Substitutions in a minibinder against a SprT-like protein

The target is a SprT-like domain-containing protein from Mycobacteriaceae.

Target sequence: MSQTRFTVRHRADAGSPWFWLTVVVHDTIAELQAAAQRLRPSDVPGFWDNCAGCFQPHTGNLGSGYLGIMRLSHEQLTADTIIHEAVHAAVAYTWRSRGLKAIHLNPYSQRSMNEREEVMAHAVNGIACALLKHLQVSTCR

Starting binder sequence: SKEEEKFLRRARKRMKKAGLSEENIDDVLDFLMMAFGIMVRATGASSPESLKKLRKSAFKGFEFFLPMMIEDIKRNS

Structure prediction before any mutation:
């Protein structure tokens, strides 16, 4: 059996609600691209040409905190790919967890801008670490 | 960059057509540009070639967020 599927969760702290995403690790990049296309078709020529991974954010209005589907591939399961998609997942987390606060910037408040960036950076770290634990056992403790 | 300008122009046009205010449009784009900055730092991209490839893939991924963000803003405006 070639396809791996698991869940990654993240929250800002112990008092914050959990958000989660589905991870699918495809056997090949071609399989990844076909699955992504089936879920959200694109008619842009060459849209998938250089995609070795992707994150497809959830577009439904659920009250559950679901962020979407991350697609990776065994053919290119590298730190670069994992980090790249973790950033996209963190964008979804920051958007869903902060609501309109993610975009209602006070241009005169450095604290507001710093808080948003720190939330996203923390989510990158949390999601990337969770991915490494599921995908690699030799270096993660 | 050419890929960044193309994305920004397309995204702004789409958000305008959807009826979003200029303030909300600017805020969404600023949020996504912040996300790109984090991605550059997290991946360590530093050469012009690596940055060009990163921009192309990053902004392609951001295209998936626009429908969700537009819907969320309209629902909560």
């Amino acid at each position: 059996m070639s396809q791996t599927r698991f869940t990654v969760r993240h929250r800002a702290d112990a008092g914050s609600p959990w958000f989660w995403l589905t991870v699918v690790v495809h056997d090949t990049i071609a399989e990844l691209q076909a699955a992504a296309q089936r879920l959200r078709p694109s008619d842009v020529p060459g849209f998938w040409d250089n995609c070795a991974g992707c994150f497809q954010p959830h577009t439904g209005n659920l009250g559950s905190g679901y962020l979407g589907i991350m697609r990776l591939s065994h053919e290119q399961l590298t730190a670069d790919t994992i980090i790249h998609e973790a950033v996209h997942a963190a964008v979804a987390y920051t958007w869903r967890s902060r609501g309109l606060k993610a975009i209602h910037l006070n241009p005169y408040s450095q604290r507001s801008m710093n808080e948003r960036e720190e939330v996203m950076a923390h989510a990158v770290n949390g999601i990337a670490c969770a991915l490494l634990k599921h995908l690699q056992v030799s270096t993660c403790r | 960059s050419k890929e960044e300008e193309k994305f920004l122009r397309r995204a702004r046009k789409r958000m305008k057509k959807a009826g979003l205010s200029e303030e909300n449009i600017d805020d969404v784009l600023d949020f996504l540009m912040m996300a790109f900055g984090i991605m550059v730092r997290a991946t360590g991209a530093s050469s012009p070639e690596s940055l060009k490839k990163l921009r192309k893939s990053a902004f392609k991924g951001f295209e998936f967020f626009l429908p969700m963000m537009i819907e969320d803003i309209k629902r909560n405006s």

All structures and binding outcomes here are computed predictions, not measurements.

With the starting design as the baseline, substituting binder phenylalanine 31 to arginine and aspartate 72 to glutamate greatly lowers predicted affinity. Phe31 originally sits among target Val91, Thr94, Trp95, Arg116 and Met120, while Asp72 hydrogen-bonds to target Trp95 and pairs with Arg96. The variant cannot be placed reliably. Charge in a mostly nonpolar site is a plausible cause, though neither substitution is isolated.

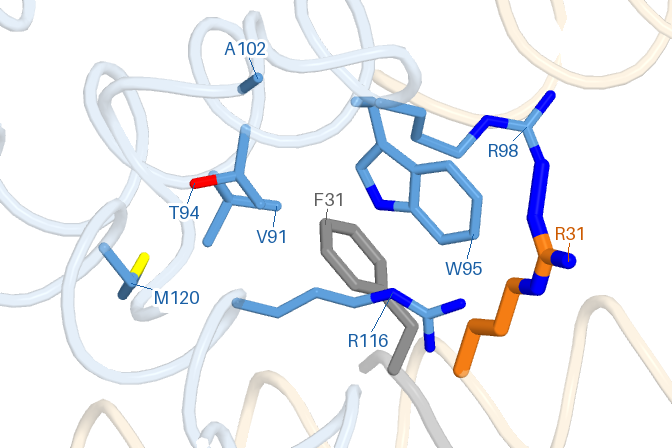
Binder phenylalanine 31 (gray) to arginine (orange), with target residues including Val91, Trp95 and Met120 in blue. These views use one predicted model apiece and draw its polar contacts as dashes; only those that persist from model to model count as bonds in the text.

With threonine 43 to isoleucine and serine 57 to glycine, the binder's modelled hold on the target is essentially unchanged. Ile43 rests against target Ile83 and His84, where threonine made little contact, and position 57 stays peripheral. Binder Phe31 loses target Arg116, perhaps offsetting the gain. The starting design is retained.

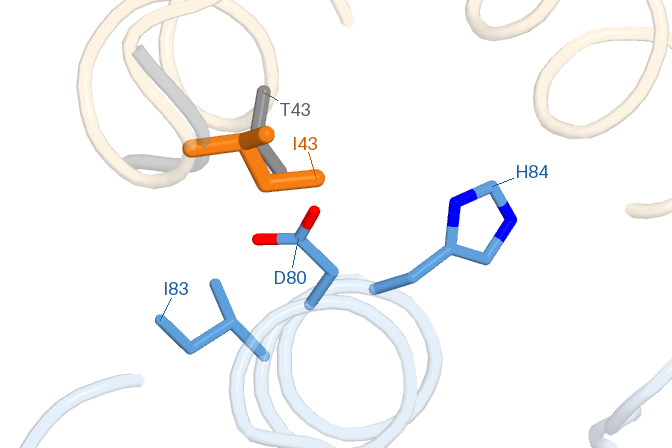
Binder threonine 43 to isoleucine, beside target Asp80, Ile83 and His84.

Due to alanine 58 to leucine and phenylalanine 65 to isoleucine, the predicted interaction is undermined. Leu58 adds packing against target His88, but Ile65 loses the ring's contacts with target Phe55, Pro57 and Ala92. A short, branched side chain may span this site poorly, and the pair is dropped.

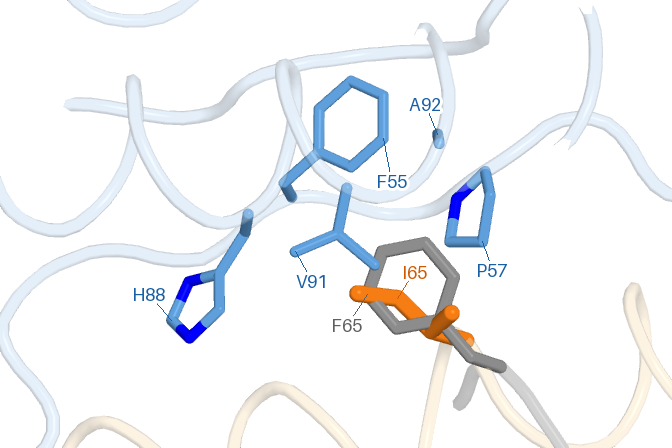
Binder phenylalanine 65 to isoleucine, with target Phe55, Pro57, His88, Val91 and Ala92.

By the model's reckoning, the variant with leucine 32 to tryptophan and threonine 43 to serine binds far more weakly than the starting design. Leu32 only grazes target Val91, Trp32 finds no lasting partner, and position 43 remains marginal. These contacts do not explain the loss.

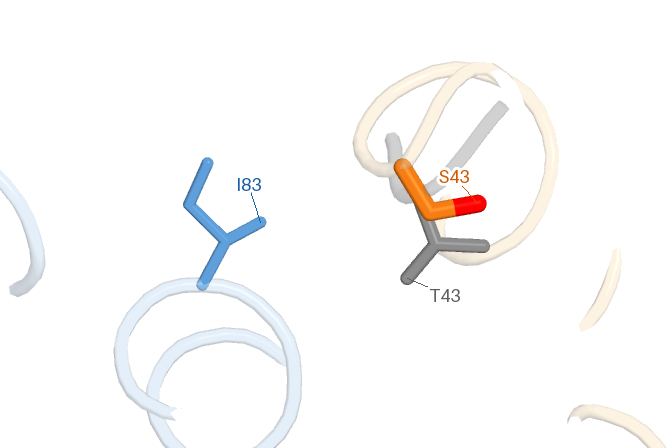
Binder threonine 43 to serine, near target Ile83.

Against the same baseline, phenylalanine 31 to lysine sharply lowers predicted affinity. As in the arginine variant, no reliable bound arrangement emerges. This substitution is made alone, supporting the inference that the site between target Trp95 and Met120, flanked by positive Arg116, disfavors a positive side chain.

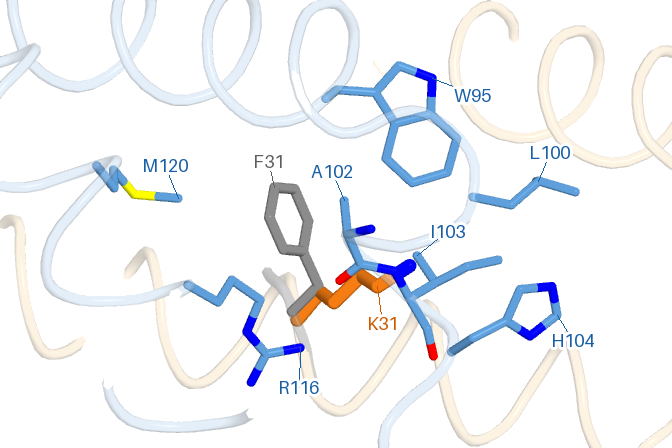
Binder phenylalanine 31 to lysine, overlaid on the earlier design's pose near target Trp95, Arg116 and Met120.

With phenylalanine 31 to tryptophan, the computed hold loosens greatly. Trp31 keeps target Thr94 and Trp95 but gives up Val91, Arg116 and Met120, and binder Met39 loses target His88. Aromatic character alone seems insufficient, since the larger ring apparently fits less well. Phe31 stays.

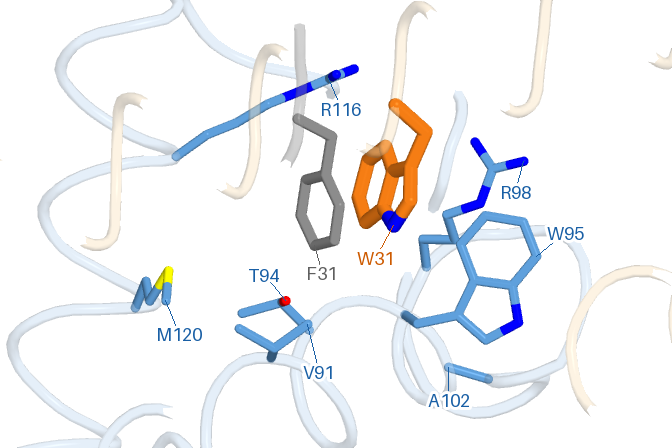
Binder phenylalanine 31 to tryptophan, among target Val91, Thr94, Trp95, Arg116 and Met120.

Due to phenylalanine 65 to histidine, the predicted interaction is reinforced. His65 preserves packing with target Phe55, Pro57, His88 and Val91 and adds a hydrogen bond to His88. Binder Met68 picks up target Ala92 and binder Glu71 reaches target Leu62, although binder Phe31 loses Val91. A flat ring with polar atoms appears to suit this site, and the variant becomes the best design so far.

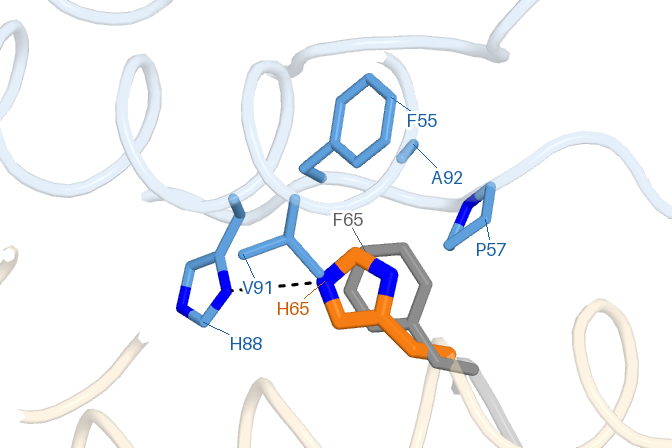
Binder phenylalanine 65 to histidine, with target Phe55, Pro57, His88, Val91 and Ala92.

The variant with valine 28 to methionine and methionine 69 to aspartate is predicted to bind much more weakly than the best design so far. Met28 keeps target Trp95 and adds Val91, but binder positions 68 and 69 both lose Trp95, and binder His65 loses its hydrogen bond. A carboxylate probably makes a poor cover for the indole ring.

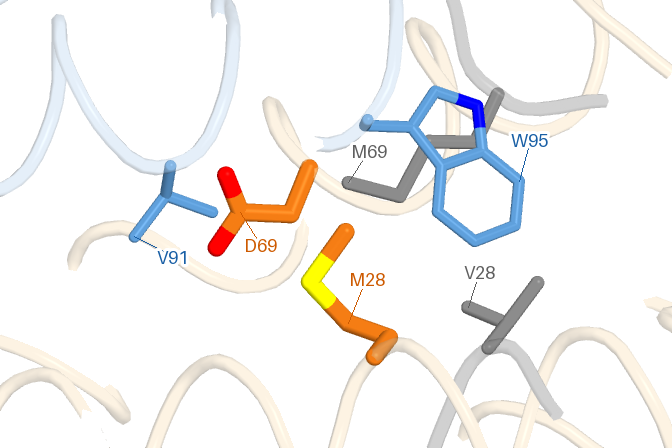
Binder valine 28 to methionine and methionine 69 to aspartate, near target Val91 and Trp95.

Relative to the best design so far, phenylalanine 62 to histidine lowers predicted affinity. Phe62 lies against target His88, whereas His62 hardly reaches it, and contacts gained elsewhere do not compensate. The exchange that helped at position 65 does not transfer, perhaps because this position needs nonpolar bulk.

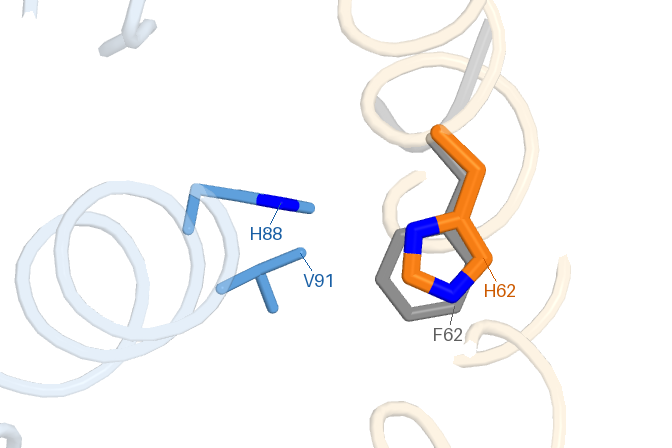
Binder phenylalanine 62 to histidine, beside target His88 and Val91.

With methionine 69 to alanine and arginine 75 to methionine, the modelled hold loosens sharply. Ala69 still meets target Trp95, while Met75 loses arginine's faint contact with target Leu62 and Gly63. Binder His65 also parts from target Phe55 and Pro57, and binder Met68 from target Arg96, suggesting that their helix sits less snugly. Neither substitution is kept.

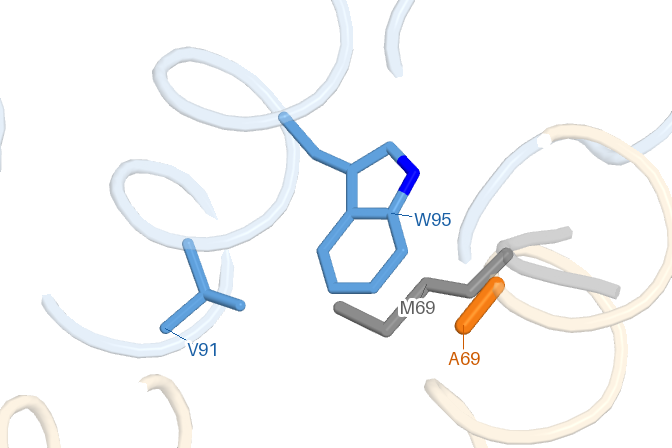
Binder methionine 69 to alanine, beside target Val91 and Trp95.

Due to methionine 34 to aspartate and serine 57 to glutamine, the computed interaction is undermined. Met34 lies across target Met113, Arg116, Glu117 and Met120, but Asp34 merely brushes the first two. Gln57 stays peripheral. Lost packing and a negative charge near target Glu117 are likely contributors.

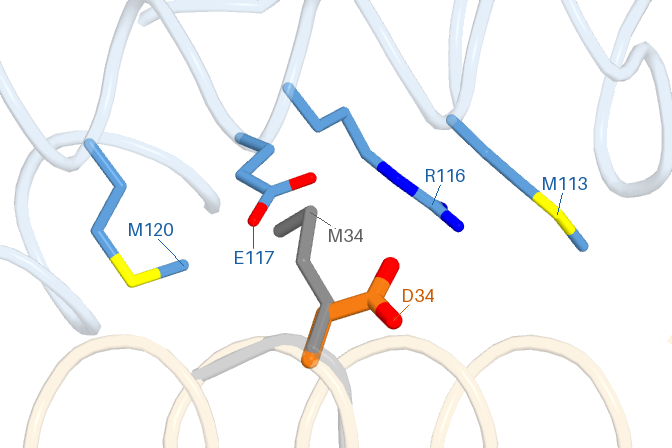
Binder methionine 34 to aspartate, with target Met113, Arg116, Glu117 and Met120.

By the model's reckoning, serine 57 to aspartate with glycine 61 to alanine gives a far weaker binder than the best design so far. Ala61 gains packing against target His88, but position 57 and binder Met39 both lose touch with target His84. Either the new charge or the added methyl could be unsettling this region.

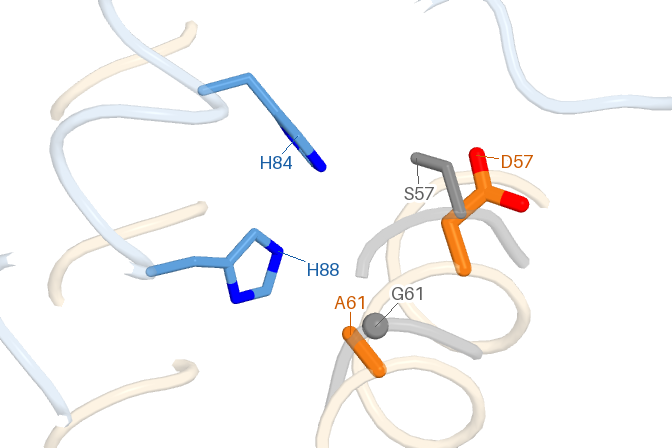
Binder glycine 61 to alanine and serine 57 to aspartate, near target His84 and His88.

With the best design so far as the baseline, phenylalanine 64 to tyrosine lowers predicted affinity. Both rings contact target Phe47, Trp48 and Pro57. Despite some gains elsewhere, binder Met34, Met68 and Glu71 lose target Met113, Ala92 and Leu62, respectively. Accommodating the hydroxyl may shift the binder.

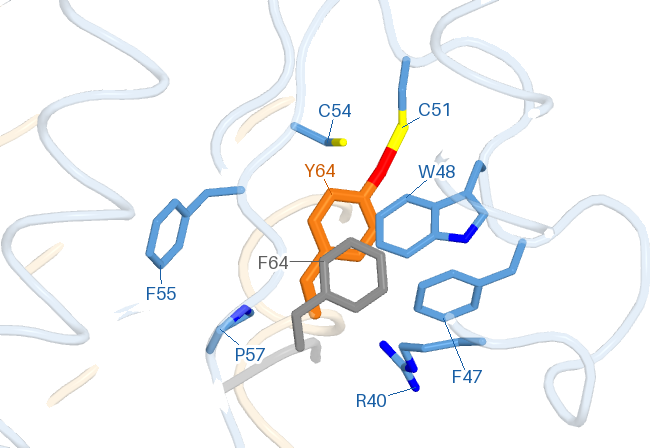
Binder phenylalanine 64 to tyrosine, among target residues including Phe47, Trp48 and Pro57.

With phenylalanine 31 to valine and proline 67 to tyrosine, the predicted hold loosens. Val31 retains only target Trp95, and binder Met34 and Ile38 also shed contacts. Tyr67 engages target Arg40 and Thr59, where proline only skimmed Thr59, but this apparently cannot make up for an underfilled site at position 31.

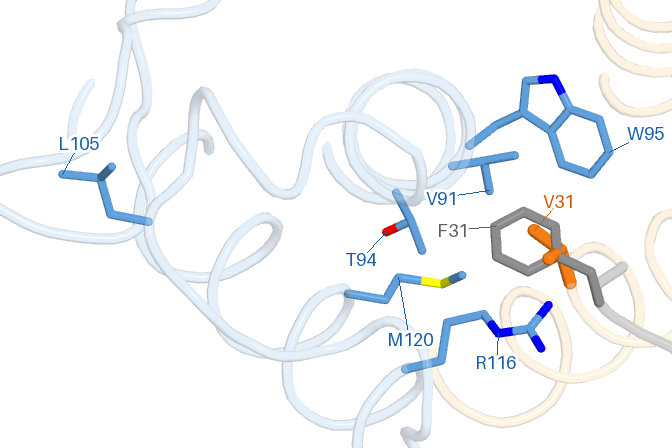
Binder phenylalanine 31 to valine, among target Val91, Thr94, Trp95, Arg116 and Met120.

Due to aspartate 27 to glutamate and glutamate 71 to arginine, the modelled interaction is reinforced. Asp27 scarcely reaches target Pro107, whereas the longer Glu27 packs there and forms a salt bridge with target Arg116. Arg71 keeps target Leu62 and hydrogen-bonds to the backbone of Thr59 and Gly60. Added reach may help at either position, and both substitutions are carried forward.

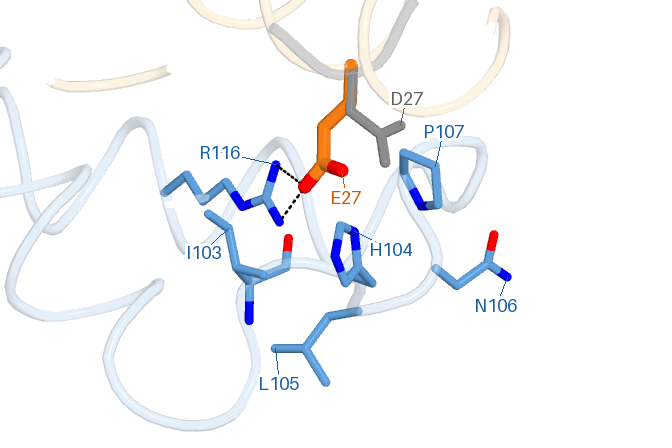
Binder aspartate 27 to glutamate, with target Ile103 through Pro107 and Arg116.

The variant with glutamate 27 to lysine and alanine 42 to isoleucine is predicted to bind far more weakly than the best design so far. Lys27 contacts target Ile103 and His104 but forfeits Pro107 and the salt bridge to Arg116. Ile42 presses against target Val124, which alanine only approached. Charge reversal is a likely cause, although crowding by Ile42 cannot be excluded.

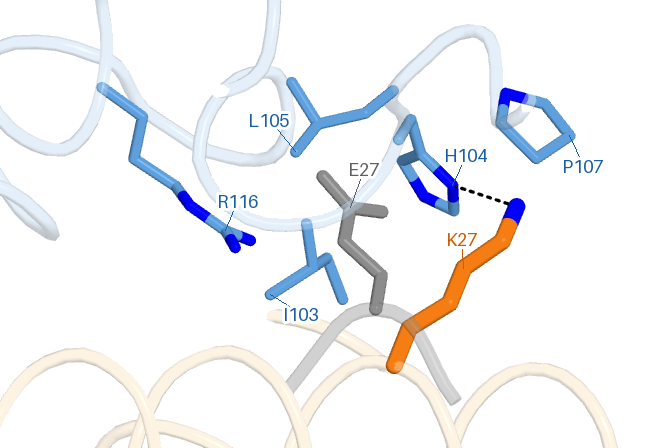
Binder glutamate 27 to lysine, near target Ile103, His104, Pro107 and Arg116.

Against the best design so far, aspartate 26 to glutamine with phenylalanine 64 to alanine raises predicted affinity. Gln26 loses a faint contact with target Tyr108, and Ala64 only grazes target Phe47, Trp48 and Pro57, where the ring had packed. Binder Lys60 regains packing with target Phe47 but loses a hydrogen bond to Asp49. The contacts do not clearly explain this step, though relief of crowding would also fit the tyrosine result. Both substitutions are kept.

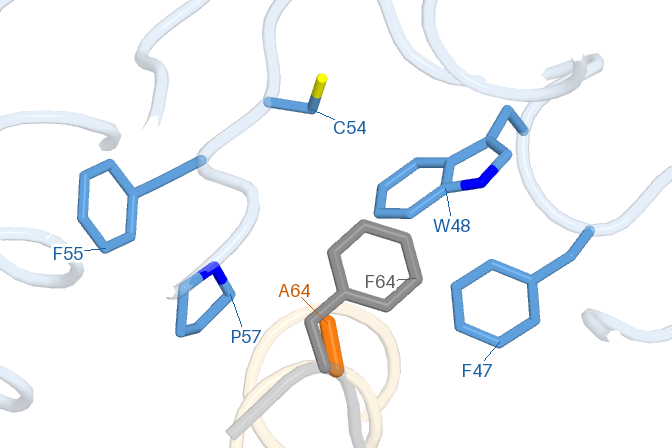
Binder phenylalanine 64 to alanine, with target Phe47, Trp48, Cys54, Phe55 and Pro57.

The best design overall carries Gln26, Glu27, Ala64, His65 and Arg71. Its interface is modelled with confidence, and it is predicted to bind far better than the starting design.

Final binder sequence: SKEEEKFLRRARKRMKKAGLSEENIQEVLDFLMMAFGIMVRATGASSPESLKKLRKSAFKGFEAHLPMMIRDIKRNS

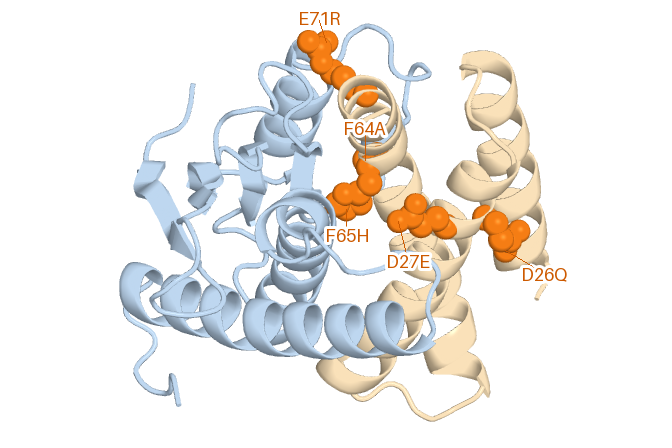
The final complex, with the target pale blue, the binder pale orange and side chains that differ from the start as orange spheres.

The predictions favor a binder that lays nonpolar side chains from two helices over target His88, Val91, Trp95 and Met120. On the binder, this means phenylalanine at 31 and 62 and, on the evidence of paired substitutions, methionine at 34 and 69. Binder Ile38, Met39, Met68 and Ile73 add packing, and Arg41 and Asp72 add salt bridges, though none is tested alone. Position 65 does best with histidine, which both packs and hydrogen-bonds to target His88.

At the edges, the predictions favor a long acidic side chain at binder position 27, facing target Arg116, together with arginine at 71, facing the target's loop backbone. They also favor alanine at 64 together with glutamine at 26. They disfavor positive charge or a change of size at 31, histidine at 62 and tyrosine at 64. With less certainty about the cause, they also disfavor lysine at 27, aspartate at 34, isoleucine at 65, and aspartate or alanine at 69.